# Mutating an antibody Fv against a DUF1150 family protein

The target is a DUF1150 family protein: MHTPFDFKDDGDRIVYVKTVDVADLPDEVRQQAGGRDHLYAVHNAAGEQLALVADRRMAFVLARQNDLSPVAVH

The starting Fv, numbered sequentially along each chain: VH: QVQLVQSGAEVKKPGASVKVSCKASGYNFLEHAIHWVRQAPGQGLEWMGYIYPGSGVTKYAQNFQDRVTMTRDTSISTAYMELSRLRSDDTAVYYCARDTGEVIGAYTLDYWGQGTTVTVSS VL: DIVMSQSPSSLSASVGDRVTITCKSSQSLKLPGDIGNYLAWYQQKPGKSPKLLIYWAKLLFSGVPDRFSGSGSGTDFTLTISSLQPEDFATYYCQQLLSPVTFGQGTKLEIK

Structure prediction before any mutation:
Amino acid sequence: MHTPFDFKDDGDRIVYVKTVDVADLPDEVRQQAGGRDHLYAVHNAAGEQLALVADRRMAFVLARQNDLSPVAVH
Amino acid sequence: QVQLVQSGAEVKKPGASVKVSCKASGYNFLEHAIHWVRQAPGQGLEWMGYIYPGSGVTKYAQNFQDRVTMTRDTSISTAYMELSRLRSDDTAVYYCARDTGEVIGAYTLDYWGQGTTVTVSS
Amino acid sequence: DIVMSQSPSSLSASVGDRVTITCKSSQSLKLPGDIGNYLAWYQQKPGKSPKLLIYWAKLLFSGVPDRFSGSGSGTDFTLTISSLQPEDFATYYCQQLLSPVTFGQGTKLEIK
Repeated sequence: MHTPFDFKDDGDRIVYVKTVDVADLPDEVRQQAGGRDHLYAVHNAAGEQLALVADRRMAFVLARQNDLSPVAVH
Repeated sequence: QVQLVQSGAEVKKPGASVKVSCKASGYNFLEHAIHWVRQAPGQGLEWMGYIYPGSGVTKYAQNFQDRVTMTRDTSISTAYMELSRLRSDDTAVYYCARDTGEVIGAYTLDYWGQGTTVTVSS
Repeated sequence: DIVMSQSPSSLSASVGDRVTITCKSSQSLKLPGDIGNYLAWYQQKPGKSPKLLIYWAKLLFSGVPDRFSGSGSGTDFTLTISSLQPEDFATYYCQQLLSPVTFGQGTKLEIK
């Protein structure tokens, strides 16, 4: 049996999705951007970058697959 | 409608080179890396490397580093893999495959070409 | 390089069976912050190129029947076919998504 609506650790479950200018990235990363001007960085509340994605939708799908709560930020 | 169409089968002698083409259609060729993967008869899949068509940047698996060259022609949306100094154990089906490109530094191969059989015999 | 080990090497099963195939990696494939795992599964039928089934360990690729599912985390992963169909005769490969890319050695599934 599990409790419905278990929200403990909600703060640890939030990830932020922030737009990143490709021009600000290292050359090796820019070469993988496929001509895009922007990518999306996923990071935790402590500011650790967890992933860099080309599609904002994919960032949200990936986070929710793992019971994380993605929030778009600037 | 994403499609990767590869060049036809090749028969080569040891010491020769082979160049396999992979023509892409149905998507923006510049946005997705093209990987090359081979499969020897009765064996598993072996990754050879990739090319990013926009920049032309490549990465090769260590076992192929000194014999493989991956190139592309963006005007015809075509990638190429050339393997030199062929030996009998290079006999395999060579596949090109498209990277999803959804996560930087992660490689998932969503669409594959039909394969090109290369036979190296003396 | 990350070594991917599949088990079993081959199996036979009947239509309607629940089938599981396992894949182990020599090091953790977990992303920081538990946002996913660097793992995909492919199906390859005789004479055909591989087809993507599942990526990020659990996401079903477009057009793949929902009898296929992926589970696991870290170093241990499972592909499950909930009710085996005749068209599922194939060899299945896991792949870790990092560079250099590596595949498991394959699991051949034969239908009785």

All structures and binding outcomes here are computed predictions, untested by experiment.

## VL isoleucine 35 to histidine

VL Ile35 rests against target Leu50 and Leu68, and its backbone hydrogen-bonds to Asn66. Histidine is predicted to be severely damaging, so the starting design remains the baseline. The mutant cannot be placed on the target with confidence, probably because a polar ring is a poor match for the leucines.

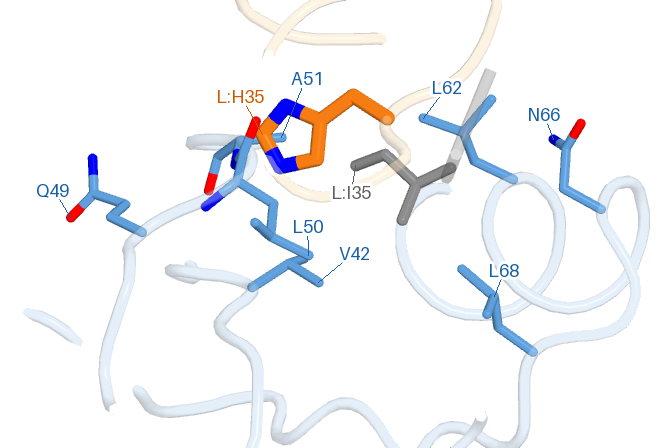
VL isoleucine 35 to histidine, overlaid on the earlier pose near target Leu50, Asn66 and Leu68, with the old side chain gray, the new one orange and target residues blue. Here and below, any dashes link polar atoms that lie close in one sampled model; the text counts only contacts that most of the models share.

## VH glutamate 31 to aspartate and glycine 101 to glutamine

VH Glu31 grazes target Gly34 and Arg36, while VH Gly101 just reaches target Ala54. The pair is predicted to be tolerated, without benefit, and is not kept. VH Asp31 and Gln101 hydrogen-bond to the target backbone at Gly35 and Gln32, respectively. Such bonds may do little more than replace bonds to water.

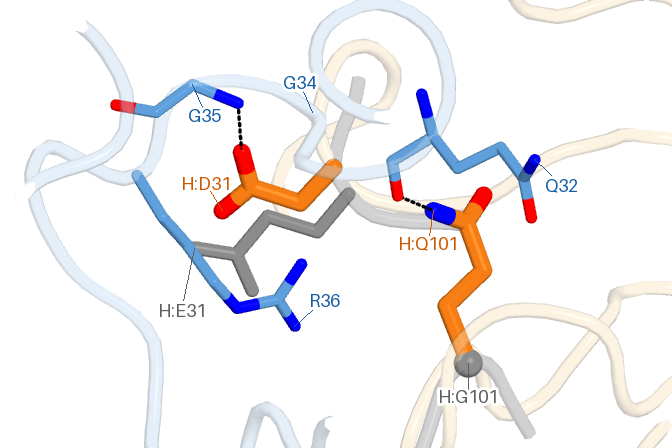
VH glutamate 31 to aspartate and glycine 101 to glutamine, with target Gln32, Gly35 and Arg36.

## VH leucine 30 to phenylalanine and VL glycine 36 to glutamine

VH Leu30 brushes target Gly34, and VL Gly36 lies at the edge of target Leu62, Gln65 and Asn66. Predicted affinity decreases, and the baseline stands. VL Gln36 presses against target Leu62, but VL Pro32 loses target Leu50 and VL Trp56 loses target Met58. Replacing the glycine may shift the VL loops, although this mutant cannot separate the two mutations.

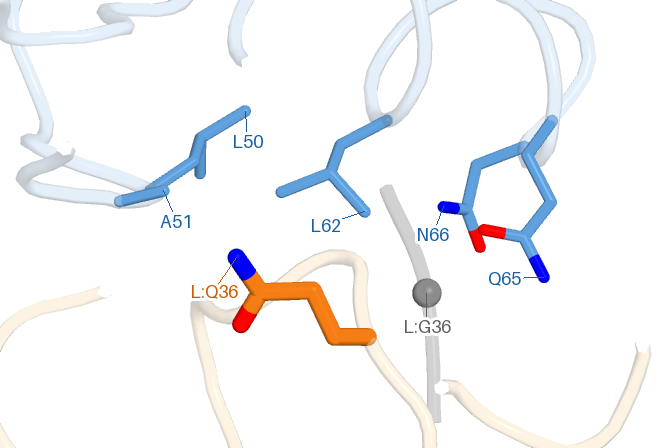
VL glycine 36 to glutamine, with target Leu62, Gln65 and Asn66.

## VL leucine 59 to lysine

VL Leu59, in CDR-L2, lies against Val61 and Gln65 on a target helix, with a backbone hydrogen bond to the latter. Lysine is predicted to diminish binding and is dropped. Only the packing against target Gln65 survives, suggesting that leucine's nonpolar contact with Val61 is useful.

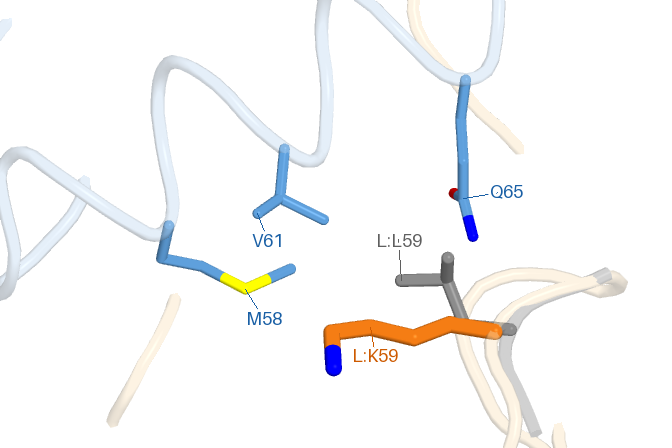
VL leucine 59 to lysine, with target Met58, Val61 and Gln65.

## VL leucine 59 to arginine

The same leucine, beside target Val61 and Gln65, now becomes arginine. This is predicted to be damaging, so leucine stays. Arginine touches target Met58 and Val61 but gives up Gln65. A long, charged side chain seems less able than leucine to cover this stretch of helix.

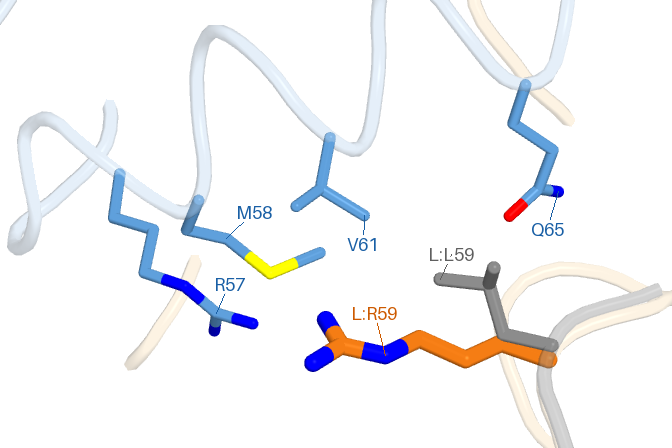
VL leucine 59 to arginine, with target Arg57, Met58, Val61 and Gln65.

## VH glycine 54 to tyrosine

VH Gly54, in CDR-H2, has no consistent contact with the target. Tyrosine is predicted to boost binding, and this mutant becomes the baseline. The ring settles against Gly34 and Gly35 in a target loop. Glycines leave their backbone exposed, which probably gives a flat aromatic ring a good surface to cover.

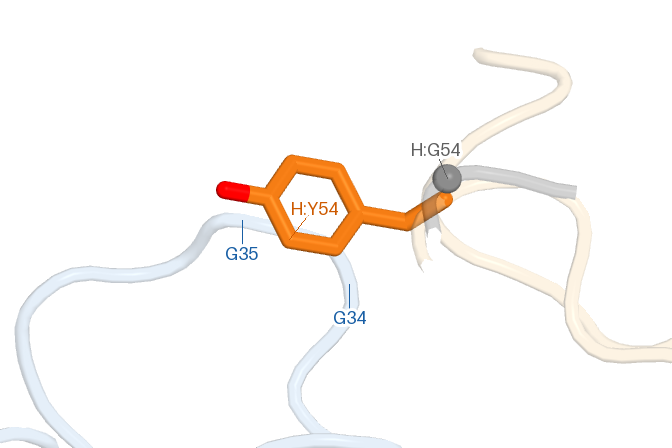
VH glycine 54 to tyrosine, with target Gly34 and Gly35.

## VH isoleucine 104 to threonine and VL lysine 58 to asparagine

VH Ile104, in CDR-H3, nestles among target Gln32, Leu39 and Leu52, pairing backbone to backbone with Leu52. VL Lys58 leans on target Gln65. Predicted affinity decreases sharply, and neither mutation is kept.

VH Thr104 keeps target Leu52 and adds a hydrogen bond to its backbone, but loses Gln32 and Leu39. VH Tyr52 also loses its hydrogen bond to target Gln32, while VL Asn58 gains one to target Gln65. Lost hydrophobic bulk at VH 104 is a plausible cause, though neither mutation is tested alone.

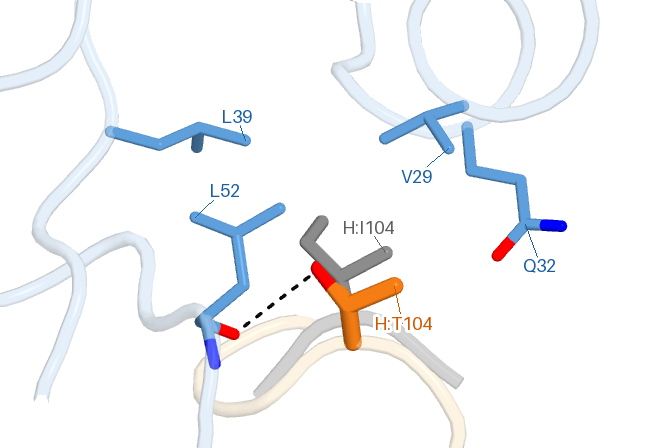
VH isoleucine 104 to threonine, with target Gln32, Leu39 and Leu52.

## VH leucine 30 to serine and VL leucine 59 to serine

VH Leu30 skims target Gly34, and in this baseline VL Leu59 covers target Met58, Val61 and Gln65. The double mutant is predicted to be highly damaging and is discarded. VH Ser30 keeps the same faint contact, whereas VL Ser59 trades its packing for a hydrogen bond to target Gln65. The uncovered helix is the likelier explanation, but the VH mutation may contribute.

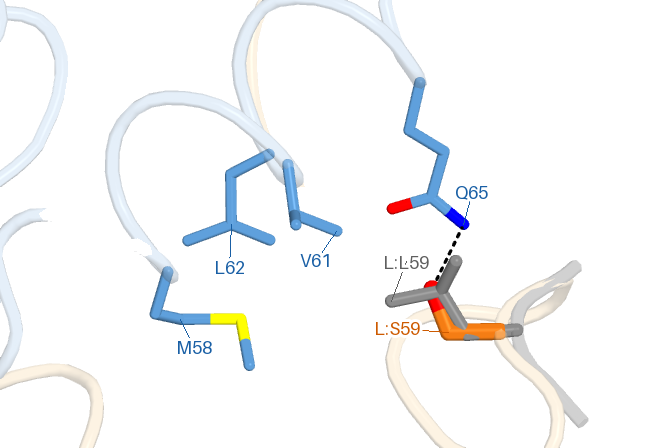
VL leucine 59 to serine, with target Met58, Val61 and Gln65.

## VH glycine 101 to phenylalanine and VL lysine 58 to serine

VH Gly101 makes glancing contact with target Arg36 and Ala54, and VL Lys58 rests on target Gln65. Together the mutations are predicted to diminish binding greatly, leaving the baseline in place.

VH Phe101 meets target Gln32, Ala33, Arg36 and Ala54, and VL Ser58 swaps packing on target Gln65 for a hydrogen bond. These contacts do not readily explain so large a loss. The ring might strain CDR-H3, or the lysine's packing might be missed.

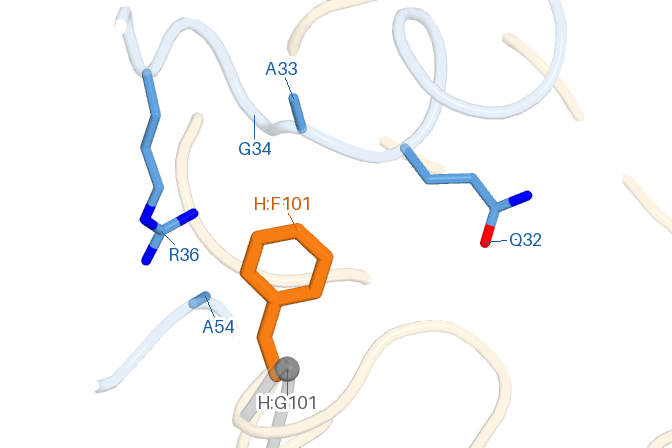
VH glycine 101 to phenylalanine, with target Gln32, Ala33, Arg36 and Ala54.

## VH tyrosine 107 to aspartate

VH Tyr107 only brushes target Gln32. With aspartate, predicted affinity decreases, so tyrosine is retained. The new residue has no lasting target contact, but losing so faint a touch explains little. A negative charge here may unsettle CDR-H3.

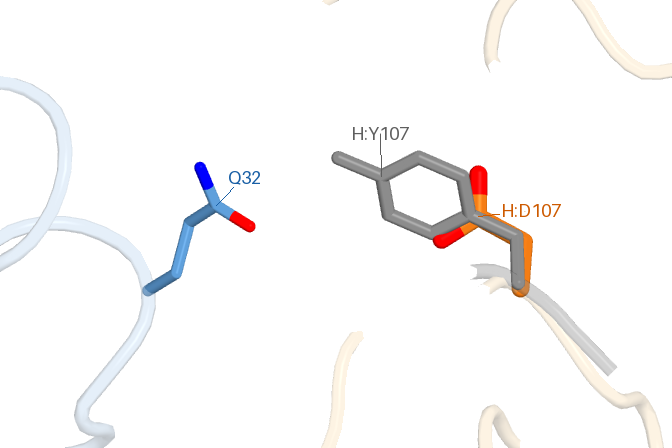
VH tyrosine 107 to aspartate, with target Gln32.

## VL glycine 33 to asparagine and isoleucine 35 to leucine

In CDR-L1, VL Gly33 grazes target Leu50 and Leu68, while VL Ile35 sits against both and hydrogen-bonds through its backbone to target Asn66. The pair is predicted to be advantageous and joins the baseline.

VL Asn33 hydrogen-bonds to target Asn44 and lies against Asn44 and Leu50. VL Leu35 keeps isoleucine's contacts and adds target Val42, Leu62 and Ala63. Nearby, VL Pro32 reaches target Glu48, and VL Lys58 hydrogen-bonds to target Asn66. Leucine branches farther from the backbone than isoleucine and may better fill the hydrophobic space between strands and helix, but the credit belongs to the pair.

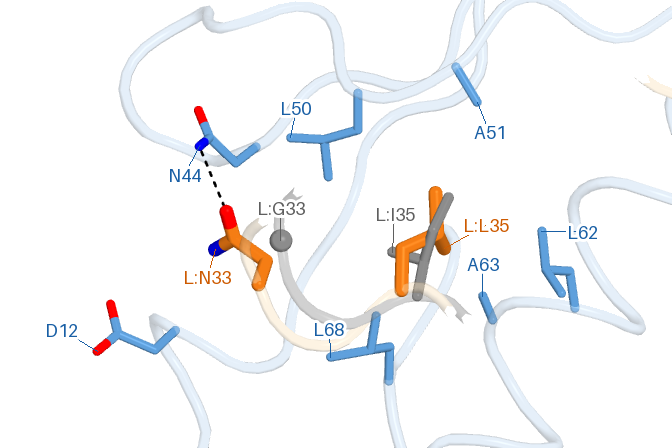
VL glycine 33 to asparagine and isoleucine 35 to leucine, with target Asn44, Leu50, Leu62, Ala63 and Leu68.

## VL aspartate 34 to glutamine

VL Asp34 has marginal contact with target Asn66 and Leu68. Glutamine leaves predicted affinity essentially unchanged and is not adopted. It just reaches target Leu50, and changes elsewhere may cancel out. For example, VH Glu31 gains a salt bridge with target Arg36, while VL Asn33 loses its hydrogen bond and VL Pro32 its packing.

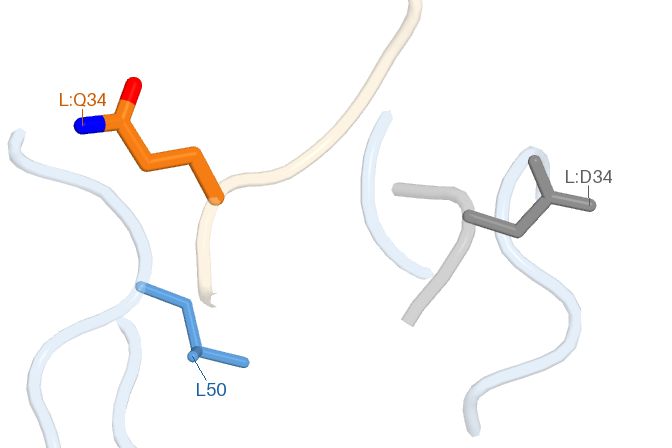
VL aspartate 34 to glutamine near target Leu50, with the earlier binder overlaid on the new pose.

## VL leucine 59 to isoleucine

VL Leu59 currently contacts target Val61 and Gln65. Isoleucine is predicted to be tolerated but offers no gain, so the baseline keeps leucine. Both contacts persist, suggesting that branched, nonpolar character matters more here than exact shape.

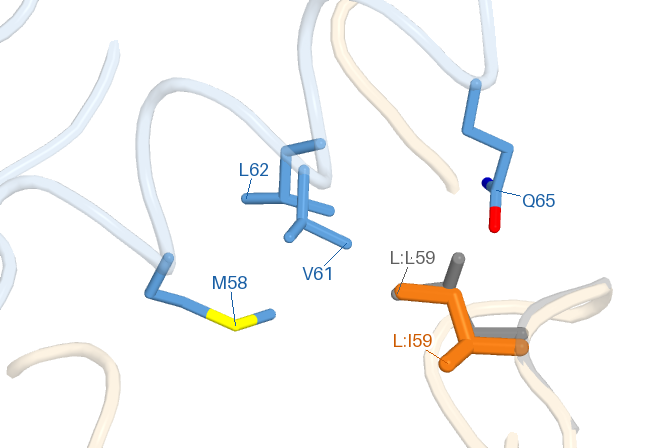
VL leucine 59 to isoleucine, with target Val61 and Gln65.

## VL leucine 35 to proline

VL Leu35 sits among target Val42, Leu50, Leu62, Ala63 and Leu68. Proline is predicted to diminish binding severely and is rejected. It picks up target Ala51 and preserves the backbone bond to Asn66, but loses Val42, Ala63 and Leu68. VL Pro32 and Asn33 lose contacts too. The short, rigid ring probably underfills the site and reshapes the loop.

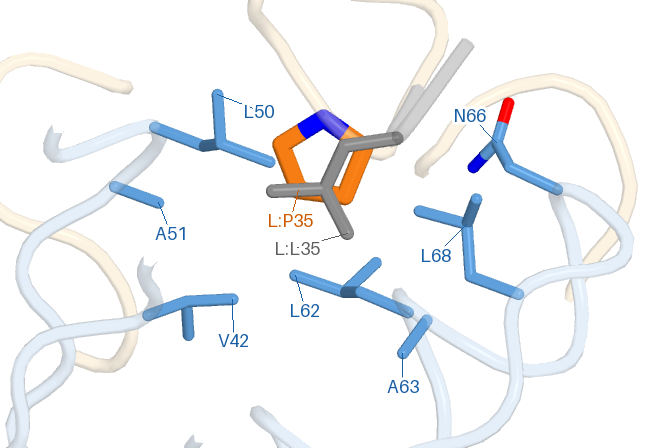
VL leucine 35 to proline, with target Val42, Leu50, Ala51, Leu62 and Leu68.

## VH glycine 105 to aspartate and VL asparagine 33 to phenylalanine

The backbone of VH Gly105 hydrogen-bonds to target Gln32, and VL Asn33 engages target Asn44 and Leu50. This mutant is predicted to be damaging and is set aside. VH Asp105 adds a hydrogen bond to target Gln32, but VL Phe33 holds only target Leu50, and VL Pro32 loses its packing. Phenylalanine cannot replace the hydrogen bond to target Asn44, which may account for part of the decline.

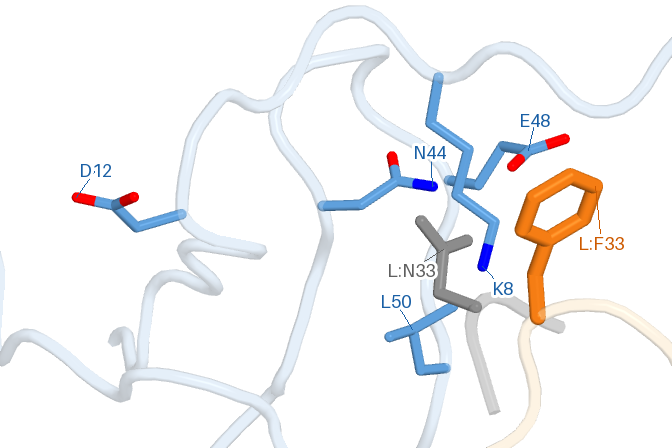
VL asparagine 33 to phenylalanine, with target Asn44, Glu48 and Leu50.

## VH glutamate 102 to aspartate and tyrosine 107 to histidine

VH Glu102 pairs its backbone with that of target Ala54 and rests on Met58. In this baseline, VH Tyr107 hydrogen-bonds to target Gln32. Predicted affinity increases, and both mutations are carried forward.

VH Asp102 keeps glutamate's contacts, VH His107 has no stable target partner, and VL Lys58 loses its hydrogen bond to target Asn66. The contacts do not explain the gain, and neither mutation can be credited alone.

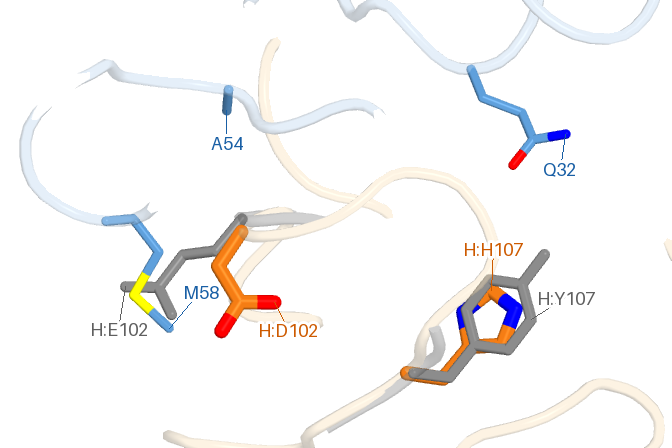
VH glutamate 102 to aspartate and tyrosine 107 to histidine, with target Gln32, Ala54 and Met58.

## VH leucine 30 to phenylalanine

VH Leu30 still only skims target Gly34. Phenylalanine alone is predicted to be neutral and is not kept. Its contact is equally faint, which suggests that VL glycine 36 to glutamine drove the loss when the two were paired, although the baseline has since changed.

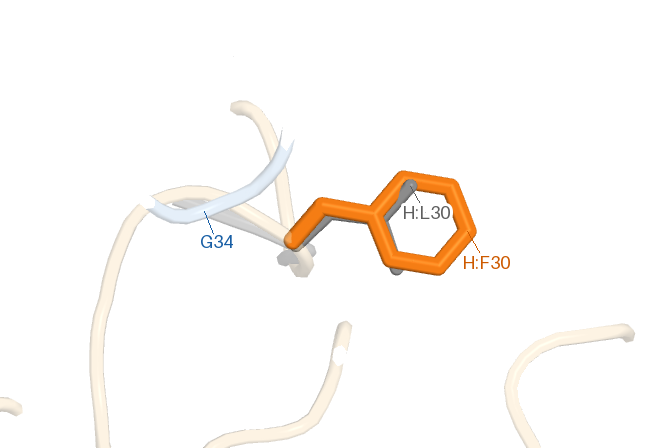
VH leucine 30 to phenylalanine, with target Gly34.

## The final design

The best design carries VH Tyr54, Asp102 and His107 with VL Asn33 and Leu35, and is predicted to bind far better than the starting Fv.

Its sequence: VH: QVQLVQSGAEVKKPGASVKVSCKASGYNFLEHAIHWVRQAPGQGLEWMGYIYPYSGVTKYAQNFQDRVTMTRDTSISTAYMELSRLRSDDTAVYYCARDTGDVIGAHTLDYWGQGTTVTVSS VL: DIVMSQSPSSLSASVGDRVTITCKSSQSLKLPNDLGNYLAWYQQKPGKSPKLLIYWAKLLFSGVPDRFSGSGSGTDFTLTISSLQPEDFATYYCQQLLSPVTFGQGTKLEIK

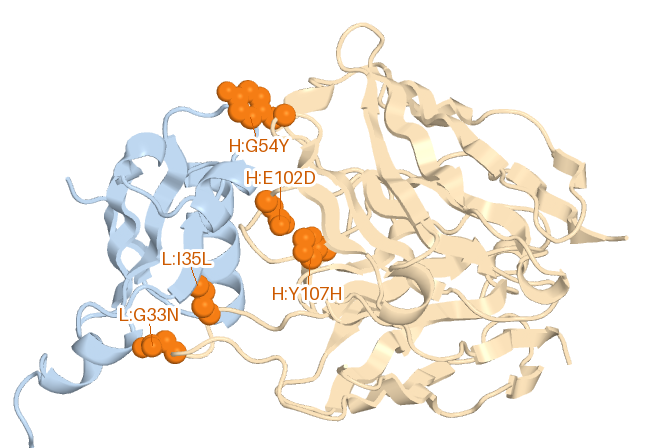
The final complex, with the target pale blue, the binder pale orange and side chains that differ from the start as orange spheres.

## What this target wants from a binder

The predictions favor branched hydrophobic side chains at the main contacts: leucine at VL 35 among target Val42, Leu50, Leu62, Ala63 and Leu68, and leucine or isoleucine at VL 59 against target Val61 and Gln65. Isoleucine at VH 104, against target Leu39 and Leu52, also appears important, though that evidence comes from a double mutant.

Around these, they favor tyrosine at VH 54 over target Gly34 and Gly35, and probably asparagine at VL 33 to hydrogen-bond with target Asn44. The modelled interface also retains backbone pairing from VH 102 and 104 to target Ala54 and Leu52, along with VH Tyr52 on target Gln32 and VL Trp56 on target Met58 and Leu62.

The predictions disfavor histidine or proline at VL 35, positive charge at VL 59 and aspartate at VH 107. Double mutants also caution against phenylalanine at VH 101, glutamine at VL 36 and small polar residues at VH 104, VL 58 or VL 59. In these models, a new hydrogen bond seldom makes up for lost packing.